Replacements in a nanobody against UPF0179 protein GH149_05520

The target was the archaeal UPF0179 protein GH149_05520.

Target sequence: MEEGRIVTLVGARLANVGDEFIFLGASEKCESCKLKKSCTNLEVGGRYRIEHIRNGIKHDCYIHEDGVRVVEVIEPPIKVAIDAKRALKGSKIVFEPADCEETDYELFELCHPSGLKAGDRCTILEVIGDAPAENKKERGLKLVAVKREIISS

Starting nanobody, numbered sequentially rather than by an antibody scheme: EVQVVESGGGLVQPGGSLRLSCAASGFTVIQTIVAMGWYRQAPGNQHERVAIISYTGTTAYPDSVKGRFTISRDNAKNTGYLQMNSLKSEDTAVYYCATGVLGRGGSIKQYWGQGTQVTVSS

Folding the sequences together gives this model.
Amino acid sequence: MEEGRIVTLVGARLANVGDEFIFLGASEKCESCKLKKSCTNLEVGGRYRIEHIRNGIKHDCYIHEDGVRVVEVIEPPIKVAIDAKRALKGSKIVFEPADCEETDYELFELCHPSGLKAGDRCTILEVIGDAPAENKKERGLKLVAVKREIISS
Amino acid sequence: EVQVVESGGGLVQPGGSLRLSCAASGFTVIQTIVAMGWYRQAPGNQHERVAIISYTGTTAYPDSVKGRFTISRDNAKNTGYLQMNSLKSEDTAVYYCATGVLGRGGSIKQYWGQGTQVTVSS
Repeated sequence: MEEGRIVTLVGARLANVGDEFIFLGASEKCESCKLKKSCTNLEVGGRYRIEHIRNGIKHDCYIHEDGVRVVEVIEPPIKVAIDAKRALKGSKIVFEPADCEETDYELFELCHPSGLKAGDRCTILEVIGDAPAENKKERGLKLVAVKREIISS
Repeated sequence: EVQVVESGGGLVQPGGSLRLSCAASGFTVIQTIVAMGWYRQAPGNQHERVAIISYTGTTAYPDSVKGRFTISRDNAKNTGYLQMNSLKSEDTAVYYCATGVLGRGGSIKQYWGQGTQVTVSS
């Protein structure tokens, strides 16, 4: 078992290795579901990537018309645009969203990535390159991959 | 296939208000709308973004609508809203909702609606 892997259930129609998603929490219909604990064992607002689909057997679900499958997920590295002064491989940062012009959804997501909040502690895993330079105003941004650190005792 | 449908457009007098809705459907359950935006286009002009909201609720507006327009979203319903107050004749345009959907490898794919007409006229 790889460290950081979590076993959970996702809609069978969506269960593809490599897919990333944001966990939204339980539906009101899930309150009476026998599988609730296994479907809701993720952090609400957390970002996950499917790494493995176990056995492929579908289970019935109130919400997912085609049922659910057992998968293994991780918190993936997250691509983010940050100030070039902070973009050093291996460094630890406190995430603060860059002030980006929002003419493109891709750049907006890089500055305000799903799965990170201002104040989250991250480790820079890789400096990928310059952020997309669609807008010319004072852009000293680098594109990095970060891993969100979970503070535990 | 993801589908995006706008509603709530219409004719309104200057100073009036309208609330636009954007309903997104056709998702597989794992596909997540990570951003929603409202854009507008008057005849002969390029699209102008008038609001964008991230999954966590961070918003951005151009100066032309700041203070008058408010974007919001209901993540559970995959629905977004644009409250437009203090409308001016300059706000007359077709309004489009666009969604950014998180996909494989963290990529973002955009889906656009067909537009809803807003006309501000005395």

All structures and binding effects described here came from computation, and none was measured.

Trial 1. Computed for G100→P with L102→R: much weaker binding than the starting design, which served as the baseline. In the binder's CDR3, L102 had rested against target E20, F21 and I22, while G100 had grazed target Y105. The variant could not be placed reliably on the target. Proline may have restricted the loop, or arginine may have suited the leucine's site poorly, but the two effects were not separated. Neither replacement was kept.

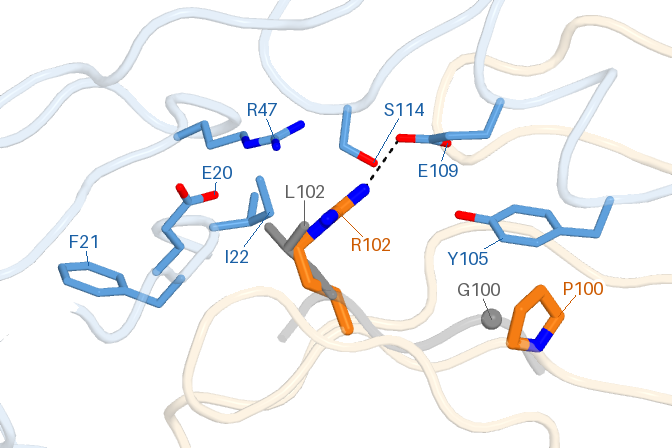
L102→R and G100→P with target E20, F21, I22 and Y105, showing old side chains in gray, new ones in orange and target residues in blue. In every panel, a dashed line is a polar contact in that particular model; the discussion ignores those that don't recur across predictions.

Trial 2. The sequence containing L102→D alone was predicted to bind the target far more loosely than the baseline. No dependable bound arrangement emerged. Aspartate would remove a hydrophobic contact with target F21 and I22 and put a negative charge near target E20, a plausible double penalty. Leucine stayed.

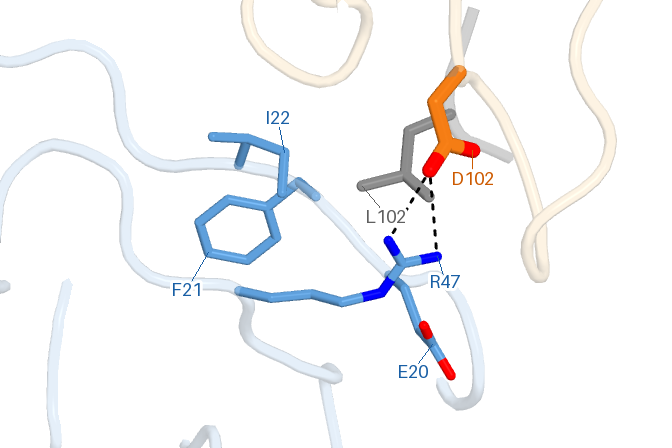
L102→D beside target E20, F21, I22 and R47.

Trial 3. What G103→A with G106→E produced in the calculation was much weaker binding. Both CDR3 glycines had lain by target E20, G103 brushing it and G106 hydrogen bonding to it through the backbone. The variant's position was too uncertain to assign contacts. Added side chains may have crowded the turn, and the glutamate may have been repelled by target E20. Both glycines were retained.

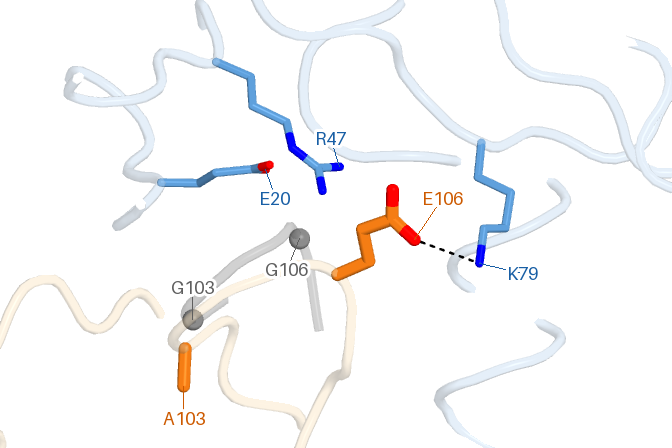
G106→E and G103→A with target E20, R47 and K79.

Trial 4. The V29→S, A98→W form of the binder was predicted to grip the target more tightly. In CDR1, V29 had leaned on target L14 and H64, whereas serine only skimmed L14, N16 and D19. Neighboring binder I30 gained contacts with target V10 and D19 and a backbone-to-backbone hydrogen bond with L14.

At the base of CDR3, tryptophan kept alanine's contact with target Y105, although the backbone hydrogen bonds to that tyrosine from binder positions 98 and 37 disappeared, as did the contact from binder Y39. Serine may have let CDR1 settle differently, and tryptophan may have offered the tyrosine a broader surface, but neither was tested alone. Both entered the baseline.

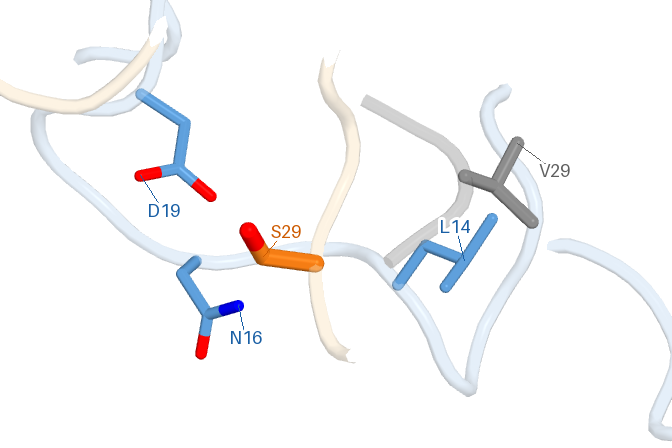
V29→S near target L14, N16 and D19, with the old binder laid onto the new pose.

Trial 5. Binding was assessed for the I30→F, V34→Y, R104→K variant, which was predicted to bind far less strongly than the baseline. Binder I30 had sat among target V10, L14, D19 and F21, V34 had met target E109 and S114, and R104 had hydrogen bonded to the backbone of target V17. Two bulky rings in CDR1 may have been hard to accommodate, though no trustworthy structure was available to check this. All three replacements were dropped.

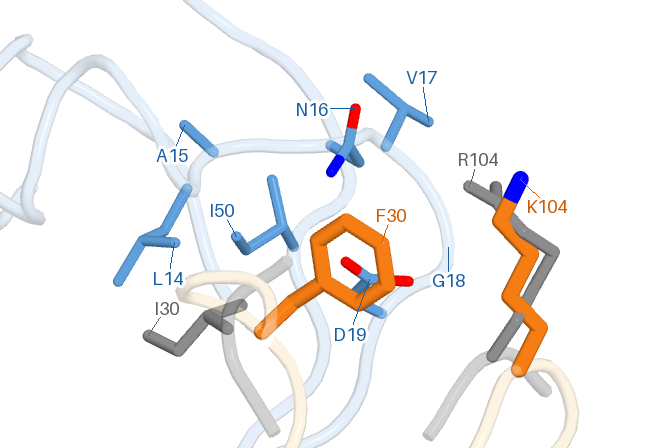
I30→F and R104→K near target L14, V17, G18 and D19, with the variant laid onto the earlier design's pose.

Trial 6. Modeling suggested that, upon S29→D, G106→Q and I108→F, the binder lost much of its affinity. S29 had been close to target L14, N16 and D19, the G106 backbone had bonded to target E20, and I108 in CDR3 had lain against target Y105 and E109. The variant found no convincing placement. Repulsion near target D19, loss of glycine's flexibility and crowding by the new ring were all possible causes. The baseline stood.

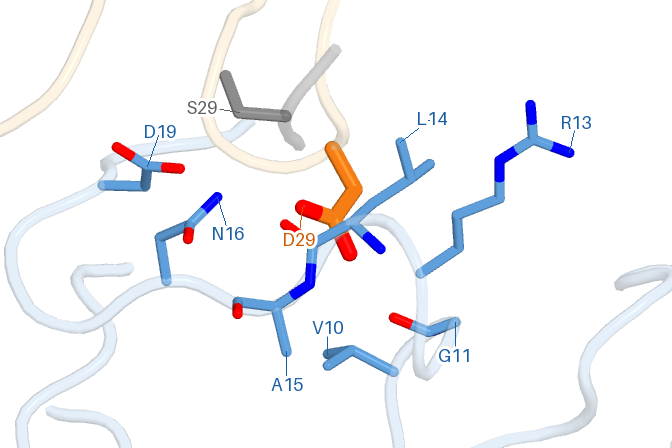
S29→D near target R13, L14, N16 and D19, with the variant laid onto the earlier design's pose.

Trial 7. Computed for A35→I: tighter binding to the target. Alanine at this CDR1 position had reached only target Y105, while isoleucine also reached F108 and E109. Elsewhere, binder Q110 gained a hydrogen bond to target Y105, and binder framework residue R49 lost one to the backbone of target T103. The larger side chain probably filled spare room beside the two aromatic rings. It was carried forward.

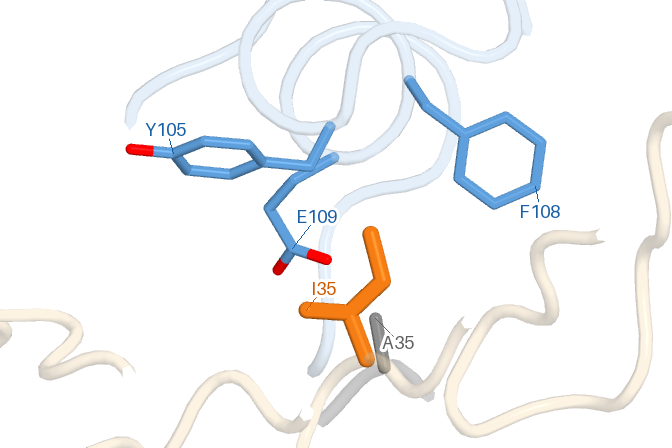
A35→I with target Y105, F108 and E109.

Trial 8. The sequence containing I35→T, T58→A and G105→L was predicted to bind more tightly than the baseline. Threonine 35 traded isoleucine's contacts with target Y105, F108 and E109 for a hydrogen bond to E109. In CDR2, alanine 58 stayed against target H112 but no longer reached F108. In CDR3, leucine 105 preserved glycine's backbone hydrogen bond with target G18 and added contacts with G18 and target R49.

A hydroxyl is a natural partner for glutamate, and leucine covers more surface than glycine, so either could have contributed. The three replacements joined the baseline together.

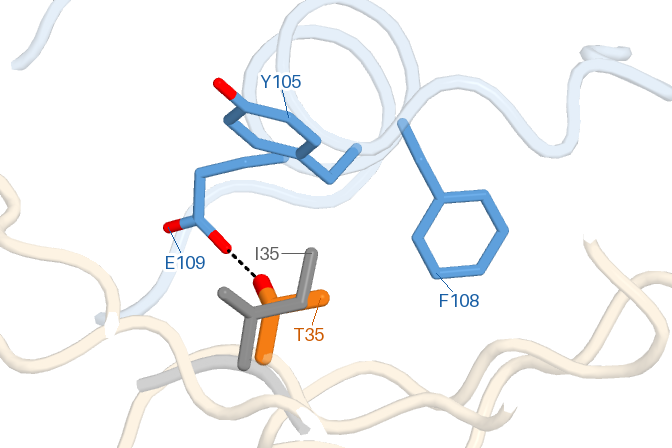
I35→T with target Y105, F108 and E109.

Trial 9. What T32→L with R104→M produced was weaker predicted binding. T32 in CDR1 had both touched target I22 and hydrogen bonded to its backbone; leucine touched I22 and L24 without that bond. Methionine 104 lay against target G18 and D19 but lacked arginine's hydrogen bond to the V17 backbone. Binder I30 also lost its bond to target L14, and binder V34 and Y55 lost contact with target E109 and I22, respectively. The extra nonpolar surface apparently did not repay these losses, and the pair was discarded.

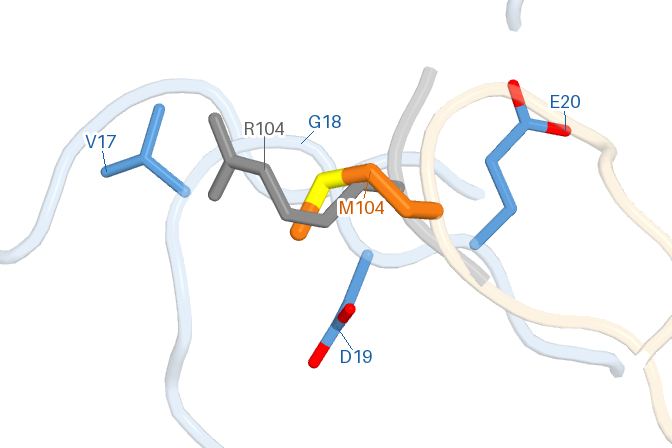
R104→M beside target V17, G18, D19 and E20.

Trial 10. When the Y61→F, R104→E, L105→T variant was assessed, its computed binding was weaker than the baseline's. Binder position 61 in CDR2 only grazed target T103 with either ring. Glutamate 104 lost the bond to target V17 and made only faint contact with G18 and D19. Threonine 105 held the backbone bond to target G18 but gave up leucine's packing against target G18 and R49. The CDR3 changes seemed the likelier cause, especially with an acid now near target D19. Nothing was carried forward.

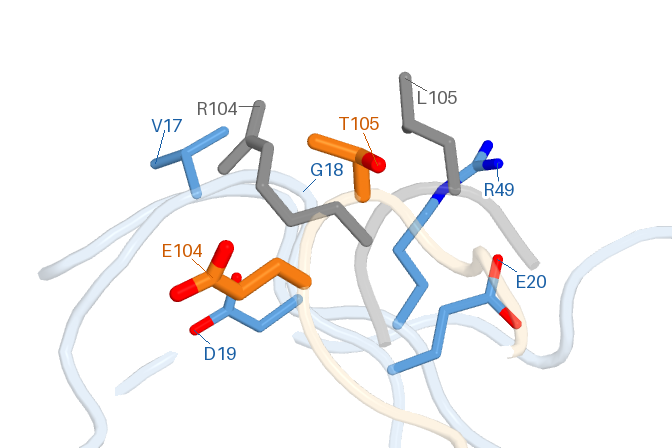
L105→T and R104→E with target V17, G18, D19 and R49.

Trial 11. The T28→I, L102→Q form was predicted to grip the target far less tightly. T28 in CDR1 had skimmed target R13 and L14, and isoleucine found no consistent partner. Binder L102 had covered target E20, F21, I22 and R47, of which glutamine retained only I22. Binder I30 and V34 lost contacts too, while R104 gained a salt bridge to target D19. Together with the aspartate result, this suggested that polarity at 102 was costly, although T28→I may have shared the blame. The baseline was unchanged.

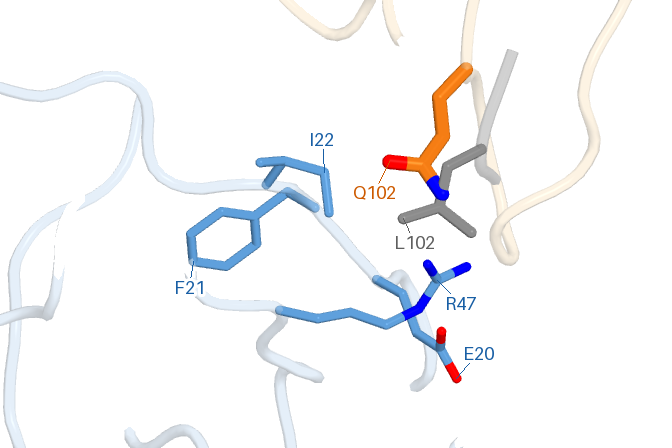
L102→Q with target E20, F21, I22 and R47.

Trial 12. Modeling suggested that, upon L102→N, the binder lost affinity. Asparagine made only glancing contact with target E20, F21 and I22, where leucine had fitted closely. In CDR1, I30 lost its contact with target V10 and its bond to L14, and T32 lost its bond to target I22. Leucine therefore seemed to help seat CDR1 as well as its own loop, and it was retained.

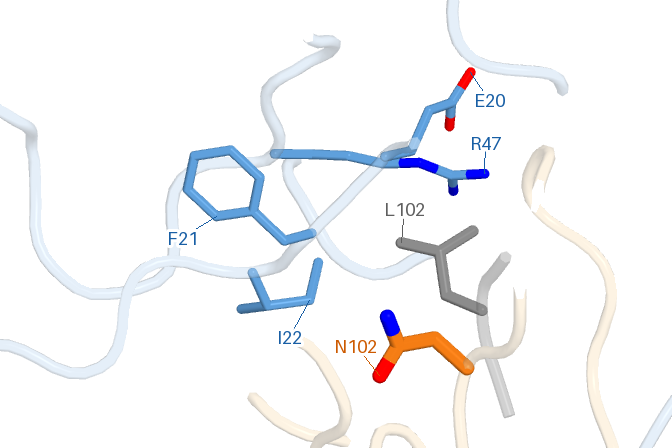
L102→N with target E20, F21, I22 and R47.

Trial 13. Computed for T32→M with I52→K: weaker binding to the target. Methionine spread across target F21, I22 and L24 but, like leucine before it, lacked threonine's hydrogen bond. In CDR2, lysine kept isoleucine's contact with target F108 and exchanged packing against T103 for a bond to its backbone. Binder R49 lost its contact with target T103 and its salt bridge to D104, perhaps displaced by the new positive charge. Either replacement could have been responsible, and neither was kept.

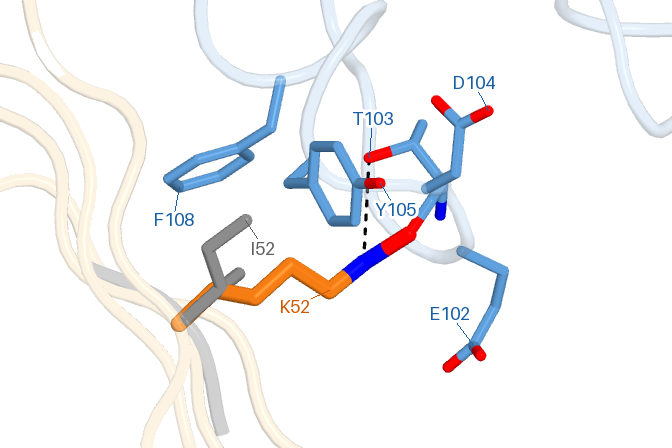
I52→K near target T103, D104 and F108.

Trial 14. The sequence containing I30→R and Q110→I was predicted to bind about as tightly as the baseline. Arginine stayed against target F21 and bonded to the L9 backbone, giving up isoleucine's contacts with V10 and D19 and the backbone bond to L14. In CDR3, isoleucine 110 settled against target Y105, which glutamine had only brushed. Gains and losses may have cancelled, or both positions may have been tolerant. The pair was not adopted.

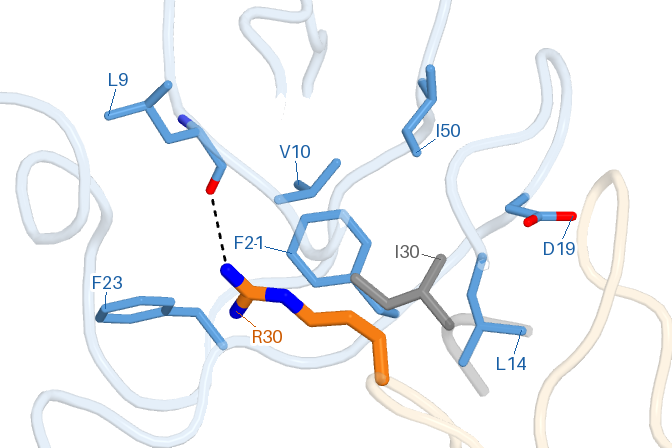
I30→R among target L9, V10, L14, D19 and F21.

Trial 15. What S29→G, T32→S and T59→I produced was essentially unaltered predicted binding. Binder positions 29 and 59 remained at the fringe, near target L14 and F108 respectively. Serine 32 preserved both the contact with target I22 and the hydrogen bond to its backbone, suggesting that a small side chain with a hydroxyl was enough there. Binder L105 lost its packing against target G18. The baseline was kept.

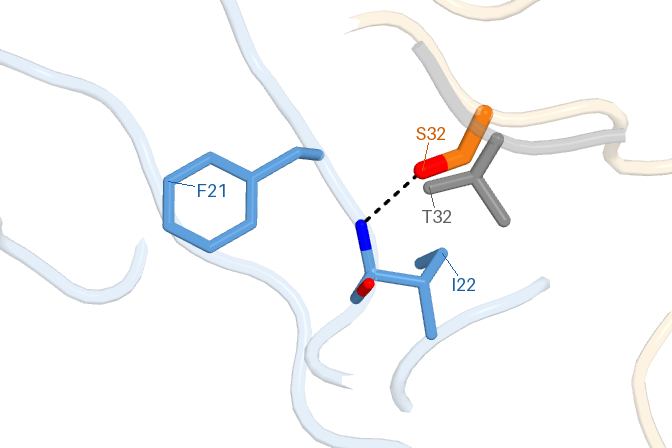
T32→S beside target F21 and I22.

Trial 16. The V34→Y, L102→I, L105→S form was predicted to grip the target much less tightly. Tyrosine 34 kept the contact with target S114 and bonded to the G115 backbone, but left E109. Isoleucine 102 reached only target I22, and serine 105 lost leucine's hold on target G18 and R49, backbone bond included. Binder I30 also came away from target V10 and D19 and lost its bond to L14. Shape may thus have mattered at 102 as well as hydrophobicity, though that replacement was not isolated. All three were dropped.

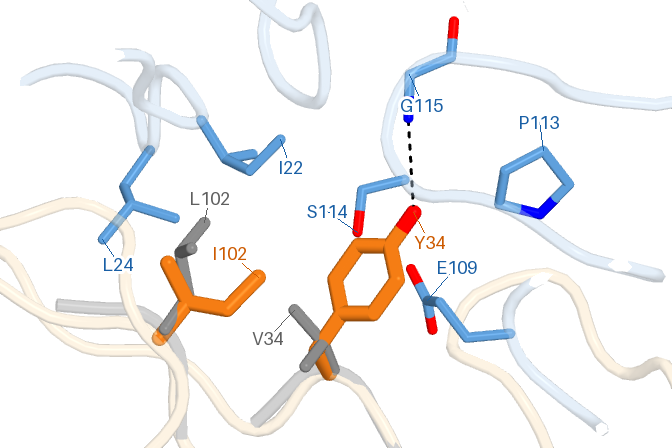
L102→I and V34→Y near target I22, E109, S114 and G115, with the old binder laid onto the new pose.

The best design was the baseline from trial 8, differing from the start by V29→S, A35→T, T58→A, A98→W and G105→L. It was predicted to bind far more tightly than the start, with moderate confidence in the modeled interface.

Final sequence: EVQVVESGGGLVQPGGSLRLSCAASGFTSIQTIVTMGWYRQAPGNQHERVAIISYTGATAYPDSVKGRFTISRDNAKNTGYLQMNSLKSEDTAVYYCWTGVLGRLGSIKQYWGQGTQVTVSS

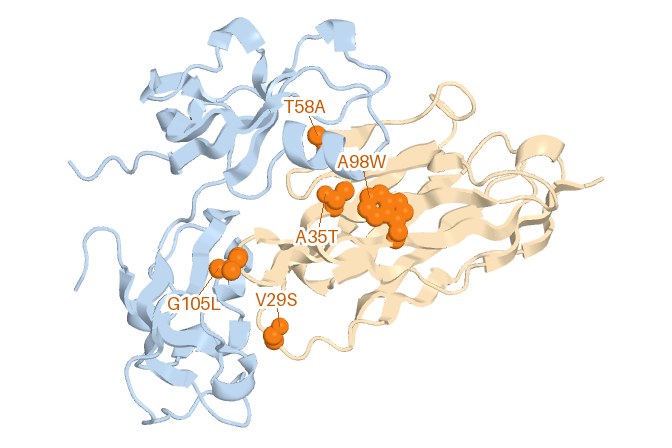
The whole final complex, with the target in pale blue, the binder in pale orange and side chains that differ from the start as orange spheres.

The predictions favored a binder that engaged two target patches. Along target V17 to I22, they favored leucine at binder 102, a small hydroxyl-bearing residue at 32, and a CDR3 hydrogen bonded to the target through G103, R104, L105 and G106. Isoleucine at binder 30 covered target V10, D19 and F21, although arginine was tolerated alongside Q110→I.

Around target Y105, F108 and E109, isoleucine at binder 35 was favored over alanine, and the best combination had threonine there bonding to E109. That combination also placed binder W98 on target Y105, V34 and I108 on E109, and I52 on F108, with binder R49 bridging to target D104.

The predictions disfavored aspartate or asparagine at binder 102, each tested alone. On the less direct evidence of combined replacements, they also argued against other substitutes for L102, long nonpolar side chains at 32, tyrosine at 34, lysine at 52, small polar residues at 105, and replacing R104 or the glycines at 100, 103 and 106.